Edits to a minibinder against the ActR response regulatory domain

The target is the response regulatory domain of the acid tolerance regulatory protein ActR from Sinorhizobium medicae.

Target sequence: SLLIVDDDTAFLRRLARAMEARGFAVEIAESVAEGIAKAKTRPPKHAVIDLRLGDGSGLDVIEAIRGRRDDTRMIVLTGYGNIATAVNAVKLGALDYLAKPADADDILAALIQRP

Starting binder sequence: SRREKRRILRVLKPIHSRNARKYFAVLRGTDPEGDPSPEETRELGEAVRILDATILELEEELAQ

The predicted pose of the binder on its target:
Amino acid sequence: SLLIVDDDTAFLRRLARAMEARGFAVEIAESVAEGIAKAKTRPPKHAVIDLRLGDGSGLDVIEAIRGRRDDTRMIVLTGYGNIATAVNAVKLGALDYLAKPADADDILAALIQRP
Amino acid sequence: SRREKRRILRVLKPIHSRNARKYFAVLRGTDPEGDPSPEETRELGEAVRILDATILELEEELAQ
């Protein structure tokens, strides 16, 4: 399973379709609140999380996932201006940071990389 | 912990290298993806500096 959290609805839908084509069972969330709710209901095996969301920081979604399971493979997306938050995401266990825009192949490679 | 600091360094160093290479390619006008906006360029430069400072701090902690 893969949870994608991003408030850019067009990007979110395109990425979800691309990752479904690559074999993932995808859930989407457009906000911190929705991301937390889905992480608590069905803790994902993989996550792609935008760190700057309309209702707050994607770090809260990362913490919600970590509160439910410790083996989720997470990558974060954000712009360069939010690198301090991306560093914090890495400290919380994220495997990589990719600057937007990122395509599905780059995201897949980051998700499947060895730790 | 020392193990955790080493893990974080293993993740951050490639991120730093990737962003630094892009930043200096942008400054030289040789970035194949074209020129980002002036604001994006400033943000990329700051990201490189933050990553560099973070890596240095972690390496200093491990040396202690």
């Amino acid at each position: 399973s893969l949870l994608i959290v991003d408030d850019d609805t067009a990007f979110l839908r395109r990425l979800a379709r691309a990752m479904e084509a690559r074999g993932f069972a995808v859930e989407i969330a457009e906000s911190v609140a929705e991301g937390i709710a889905k992480a608590k209901t069905r803790p994902p095996k993989h996550a792609v999380i935008d760190l700057r969301l309309g209702d707050g920081s994607g770090l809260d979604v990362i913490e919600a996932i970590r509160g439910r399971r410790d083996d989720t493979r997470m990558i974060v997306l954000t712009g360069y201006g939010n690198i301090a938050t991306a560093v914090n995401a890495v400290k919380l266990g994220a495997l990589d940071y990719l600057a937007k825009p990122a395509d599905a192949d780059d995201i897949l490679a980051a998700l499947i990389q060895r730790p | 912990s020392r193990r955790e600091k080493r893990r974080i360094l293993r993740v951050l160093k490639p991120i730093h290298s990737r962003n630094a290479r892009k930043y200096f390619a942008v400054l030289r006008g040789t970035d194949p993806e074209g020129d980002p906006s002036p604001e994006e360029t400033r943000e990329l430069g700051e990201a490189v500096r933050i990553l560099d400072a973070t890596i240095l701090e972690l390496e200093e902690e491990l040396a202690q």

All structures and effects on binding described here come from computational prediction, and none from laboratory measurement.

The first design introduces R18E into the starting binder, which serves as the baseline until a better design replaces it. The edit is predicted to be very harmful to binding. Arg18, in the binder's first helix, forms a salt bridge with target Asp96 and a hydrogen bond to the backbone of target Tyr97, whereas Glu18 makes no lasting contact. The charge reversal probably both removes an anchor and sets one carboxylate against another, and Arg18 is retained.

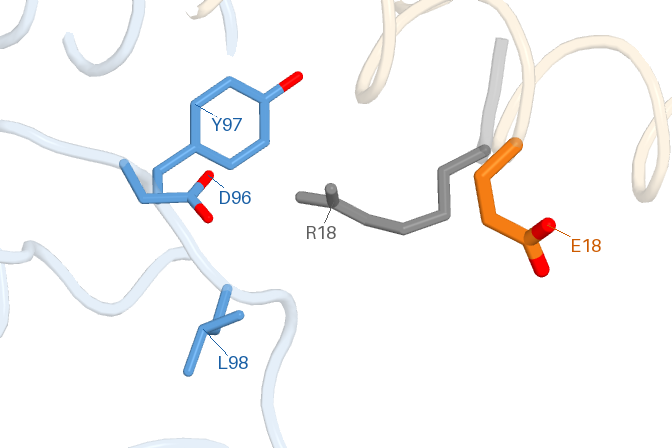
R18E beside target Asp96, Tyr97 and Leu98, with the old side chain in gray, the new one in orange and target residues in blue. These views use one predicted model apiece and draw its polar contacts as dashes; the discussion ignores those that don't recur across predictions.

In the L44M design, the modelled association is about as strong as in the baseline. Leu44, in the binder's second helix, lies against target Tyr80, and methionine does the same, although binder Lys22 loses its contact with that ring. One flexible hydrophobic side chain appears able to stand in for another here. With nothing gained, Leu44 stays.

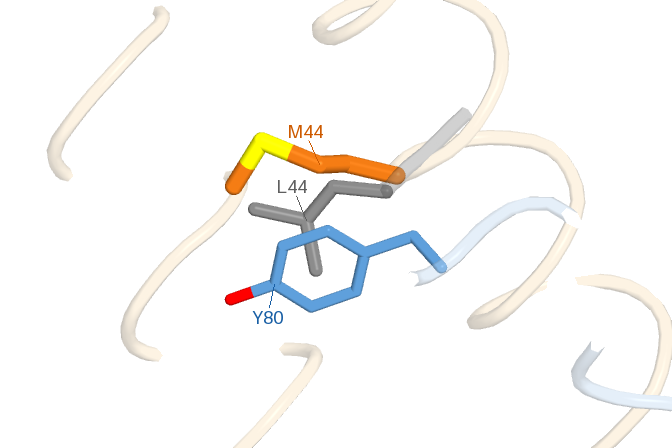
L44M beside target Tyr80.

For V11S, predicted binding is much lower. Val11, in the binder's first helix, rests on target Val90, but the serine variant cannot be placed reliably on the target, so its contacts are unknown. A hydroxyl group may be poorly suited to this nonpolar surface, and serine also tends to weaken helices. The edit is dropped.

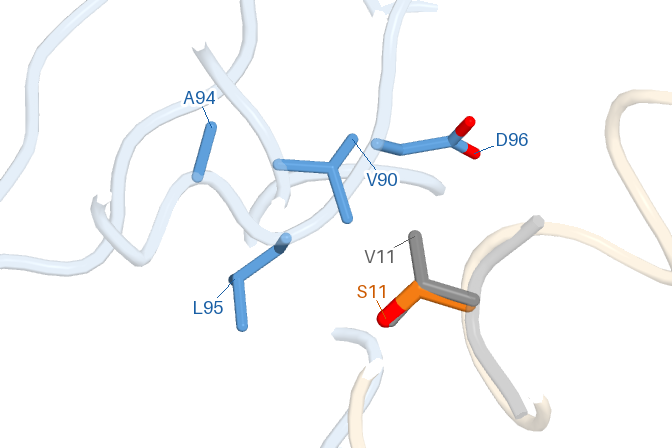
V11S with target Val90, Ala94, Leu95 and Asp96.

With P38D, predicted binding moves in neither direction. Position 38 lies in the binder's second helix, and neither proline nor aspartate makes a persistent contact with the target. The added negative charge is probably too remote to matter, and the baseline is unchanged.

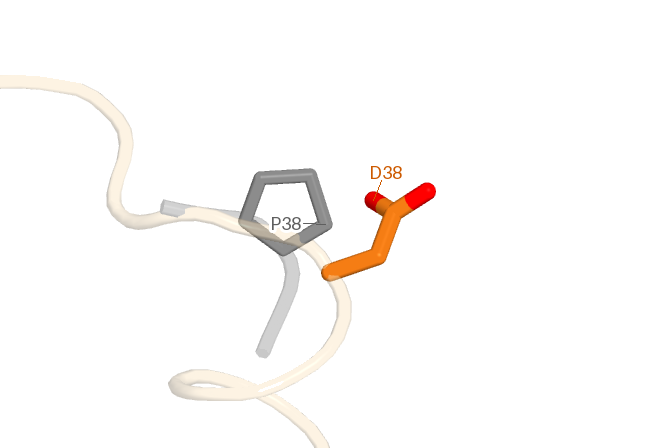
P38D, with no target residue near enough to be drawn.

Following L51Y, predicted affinity decreases sharply relative to the baseline. Leu51, in the binder's second helix, sits against target Ile83, while the tyrosine variant yields no trustworthy binding arrangement. A plausible reading is that a space suited to leucine cannot accept a larger, rigid ring with a polar tip. Leu51 is retained.

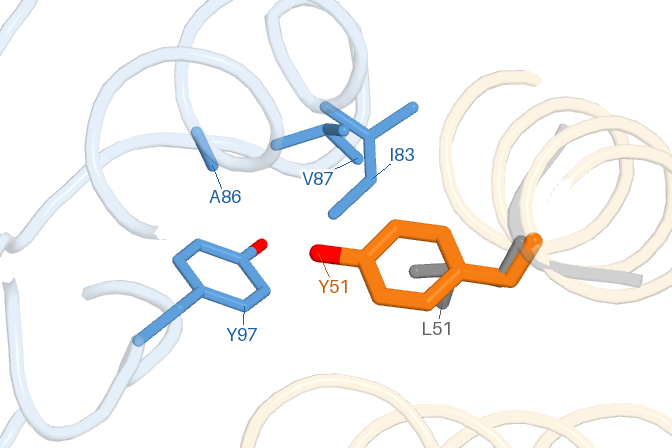
L51Y, superposed on the baseline pose, with target Ile83, Ala86, Val87 and Tyr97.

Given K22L, modelled binding drops. Lys22, in the binder's first helix, reaches target Tyr80, which the shorter leucine only grazes. Lost reach may contribute, but L44M also loses this contact without a predicted penalty, so the contacts do not fully explain the result. The edit is not kept.

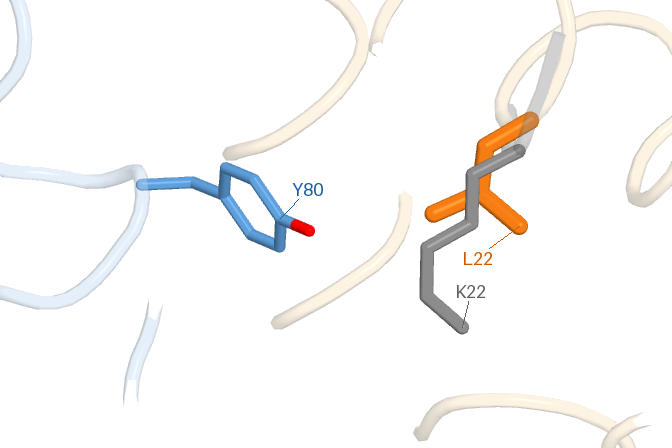
K22L beside target Tyr80.

The edit P36L is predicted to benefit binding. Pro36, in the loop between the binder's helices, has no stable contact with the target, whereas Leu36 settles against target Tyr80 as binder Lys22 loses touch with it. Leucine probably offers the aromatic ring a better nonpolar partner, and removing proline may also let the loop adjust. This design becomes the baseline.

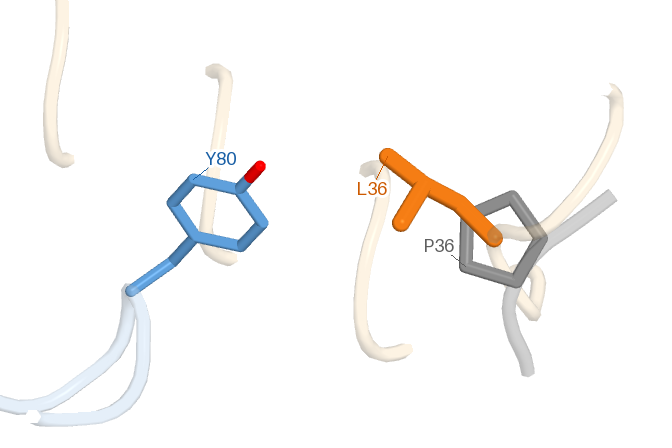
P36L beside target Tyr80.

In the design that adds P14R, the modelled interaction is stronger than in the baseline. Pro14, in the binder's first helix, does not engage the target. Arg14 forms a salt bridge with target Asp96 and hydrogen bonds to target Gln113 and the backbone of target Leu95, while binder Arg7 gives up a hydrogen bond to the backbone of target Lys91. The gain could come from the new polar contacts or from removing proline, which lacks the amide hydrogen needed for regular helical bonding. The baseline now carries P36L+P14R.

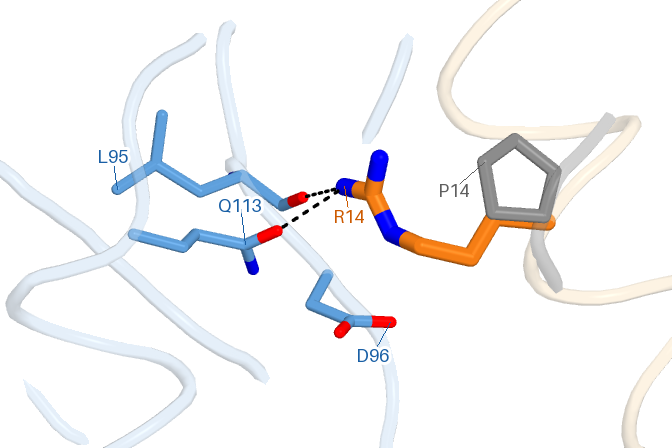
P14R with target Leu95, Asp96 and Gln113.

For R14A, predicted binding is essentially steady. Alanine loses the salt bridge to target Asp96 and the hydrogen bonds to target Leu95 and Gln113, and it makes no lasting contact in their place. Those interactions therefore seem dispensable, and the earlier gain more likely reflects relief of the helix from proline. Arg14 remains, since alanine offers no improvement.

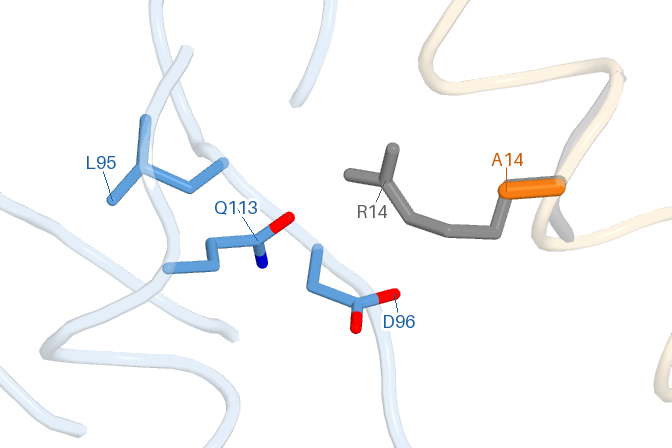
R14A with target Leu95, Asp96 and Gln113.

With N19L, the predicted direction of binding is upward. Asn19, in the binder's first helix, only brushes target Tyr80, Ile83 and Tyr97, whereas Leu19 fits against both tyrosines. Replacing a polar amide with a hydrophobic side chain probably suits this aromatic surface, and leucine also favors helical structure more than asparagine does. The edit is carried forward, making P36L+P14R+N19L the baseline.

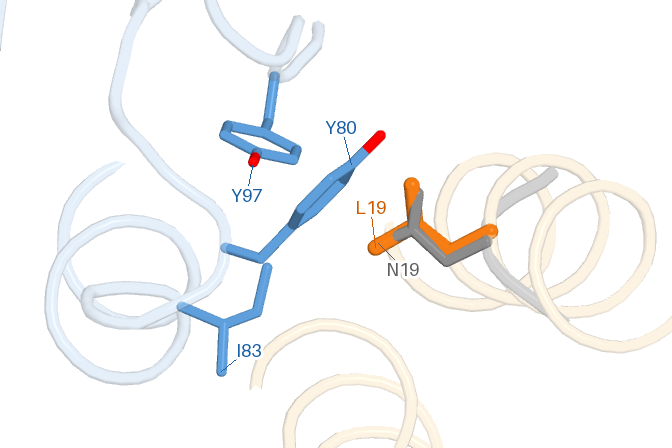
N19L with target Tyr80, Ile83 and Tyr97.

Following L44Q, computed affinity decreases greatly from that of the baseline. Like leucine, binder Gln44 lies against target Tyr80, and it adds a hydrogen bond to that residue; elsewhere, binder Arg7 loses contact with target Gly93. Since methionine was tolerated on an earlier baseline, the position seems to need nonpolar character, and the new hydrogen bond may not repay the cost of shielding an amide from water. Leu44 is retained.

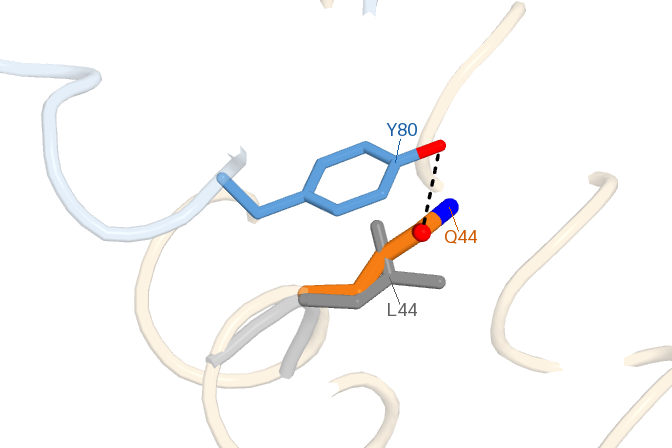
L44Q beside target Tyr80.

Given A47V, predicted binding drops steeply. Ala47, in the binder's second helix, nestles against target Ile83, and valine touches both Ile83 and target Tyr80. Binder Ile15 also gains contact with target Asp96, but binder Leu19 separates from Tyr80, and binder Glu43 from both Tyr80 and target Gly81. The branched side chain appears to act as a wedge, displacing its neighbors from a closely fitted surface. The edit is discarded.

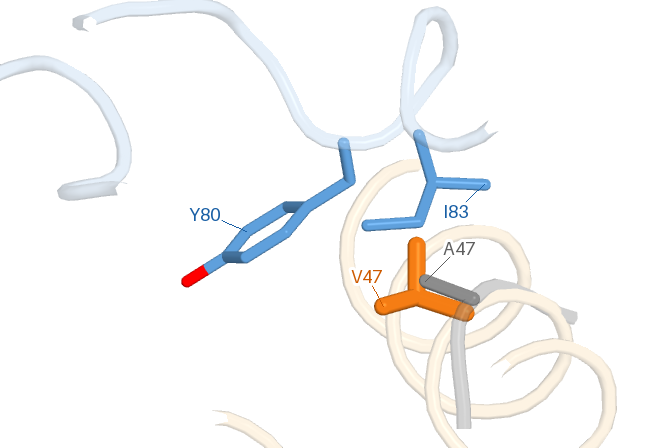
A47V with target Tyr80 and Ile83.

The edit V11I is predicted to be inconsequential for binding. In the current baseline, binder Val11 contacts target Val90 and Leu95, and isoleucine keeps both partners, while binder Arg7 loses contact with target Gly93. The site apparently has room for a slightly larger aliphatic group without rewarding it. Val11 stays.

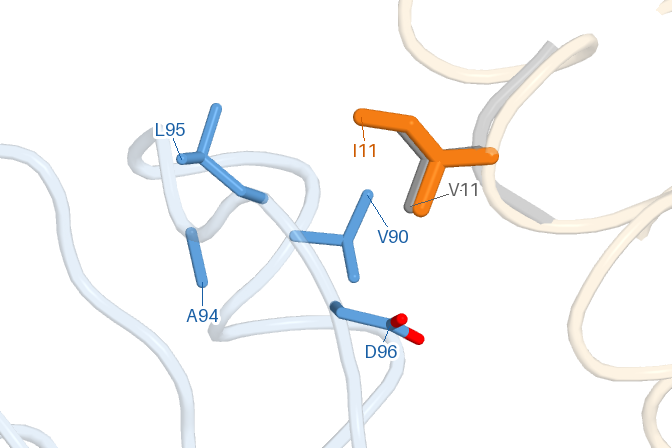
V11I with target Val90, Ala94, Leu95 and Asp96.

In the R14H design, the modelled association is about as strong as in the baseline. Binder His14 makes a hydrogen bond to target Asp96, replacing arginine's salt bridge there and its bonds to target Leu95 and Gln113. Arginine, alanine and histidine thus perform alike despite very different contacts, which supports the inference that removing proline is what matters. Arg14 is kept.

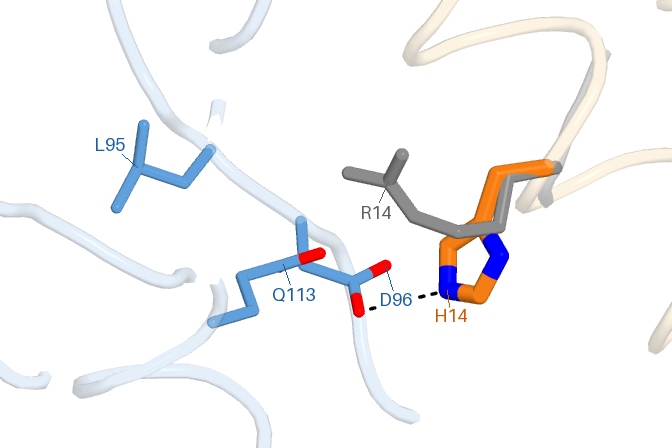
R14H with target Leu95, Asp96 and Gln113.

For R10H, predicted binding holds steady. Arg10, in the binder's first helix, only skims target Pro115, and histidine makes no consistent contact. So marginal an interaction probably contributes little, and the baseline is unchanged.

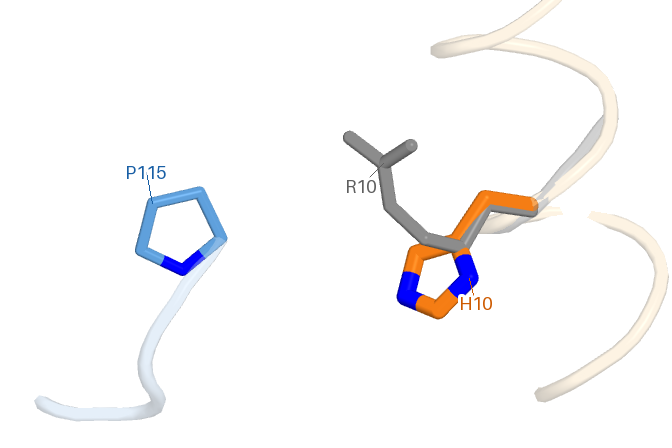
R10H beside target Pro115.

With E43Q, computed binding shows no clear shift either way. Glu43, in the binder's second helix, lies along target Tyr80 and Gly81, and glutamine preserves both contacts. The two side chains are nearly identical in shape, suggesting that fit matters more here than negative charge. The edit is not adopted.

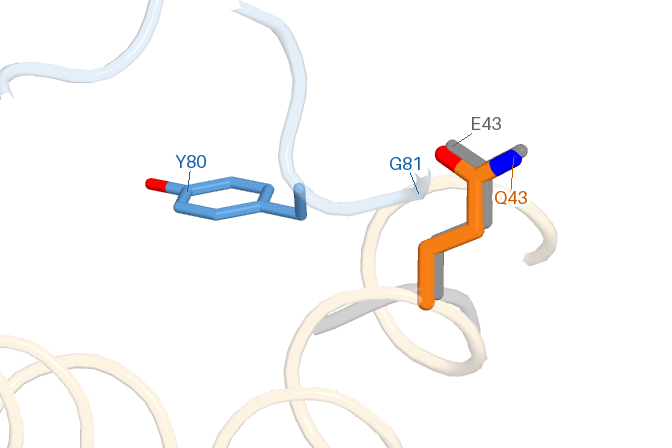
E43Q with target Tyr80 and Gly81.

Following V11A, predicted affinity is maintained at about the baseline level. Binder Ala11 retains only faint contact with target Val90 and Leu95, both of which valine meets directly, while binder Ile15 gains contact with target Asp96. Small size alone therefore seems an unlikely explanation for the serine result, which may instead reflect polarity or poorer helix formation. That comparison is tentative, because V11S was made in the starting binder and the improved baseline may be more forgiving. Val11 is retained.

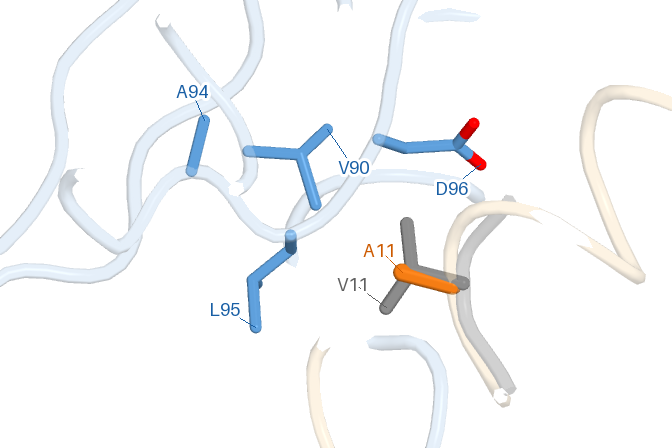
V11A with target Val90, Ala94, Leu95 and Asp96.

The best design overall is P36L+P14R+N19L. It is predicted to bind far better than the starting binder, and its interface is modelled with confidence.

Final binder sequence: SRREKRRILRVLKRIHSRLARKYFAVLRGTDPEGDLSPEETRELGEAVRILDATILELEEELAQ

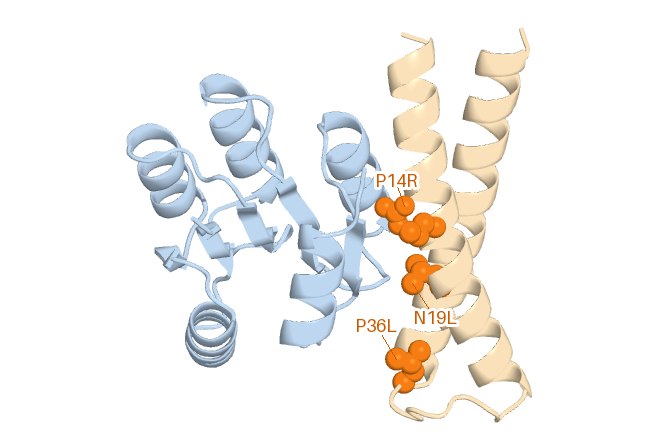
The whole final complex, with the target in pale blue, the binder in pale orange and the side chains that differ from the start as orange spheres.

The predictions favor a binder that covers the target's aromatic and aliphatic surface with closely fitted nonpolar side chains. Around target Tyr80, they favor leucine at binder positions 19 and 36, with Leu19 also reaching target Tyr97, and leucine or methionine at 44. Binder position 43 accepts glutamate or glutamine, while 22 does better with lysine than leucine. Against target Ile83, they favor a small alanine at binder position 47 and leucine at 51. Near target Val90, binder position 11 accepts alanine, valine or isoleucine. Binder Arg7, Ile8, Leu12, Ile15 and Ile50 also line the interface, but their preferences are untested.

Among polar contacts, the predictions most clearly favor binder Arg18, paired with target Asp96 and the backbone of target Tyr97. Binder position 14 seems mainly to need a residue other than proline, and the edits at 10 and 38 make little difference. The predictions argue against negative charge at binder position 18, polar replacements such as serine at 11 or glutamine at 44, and added bulk such as valine at 47 or tyrosine at 51, even where the new side chain gains a contact of its own.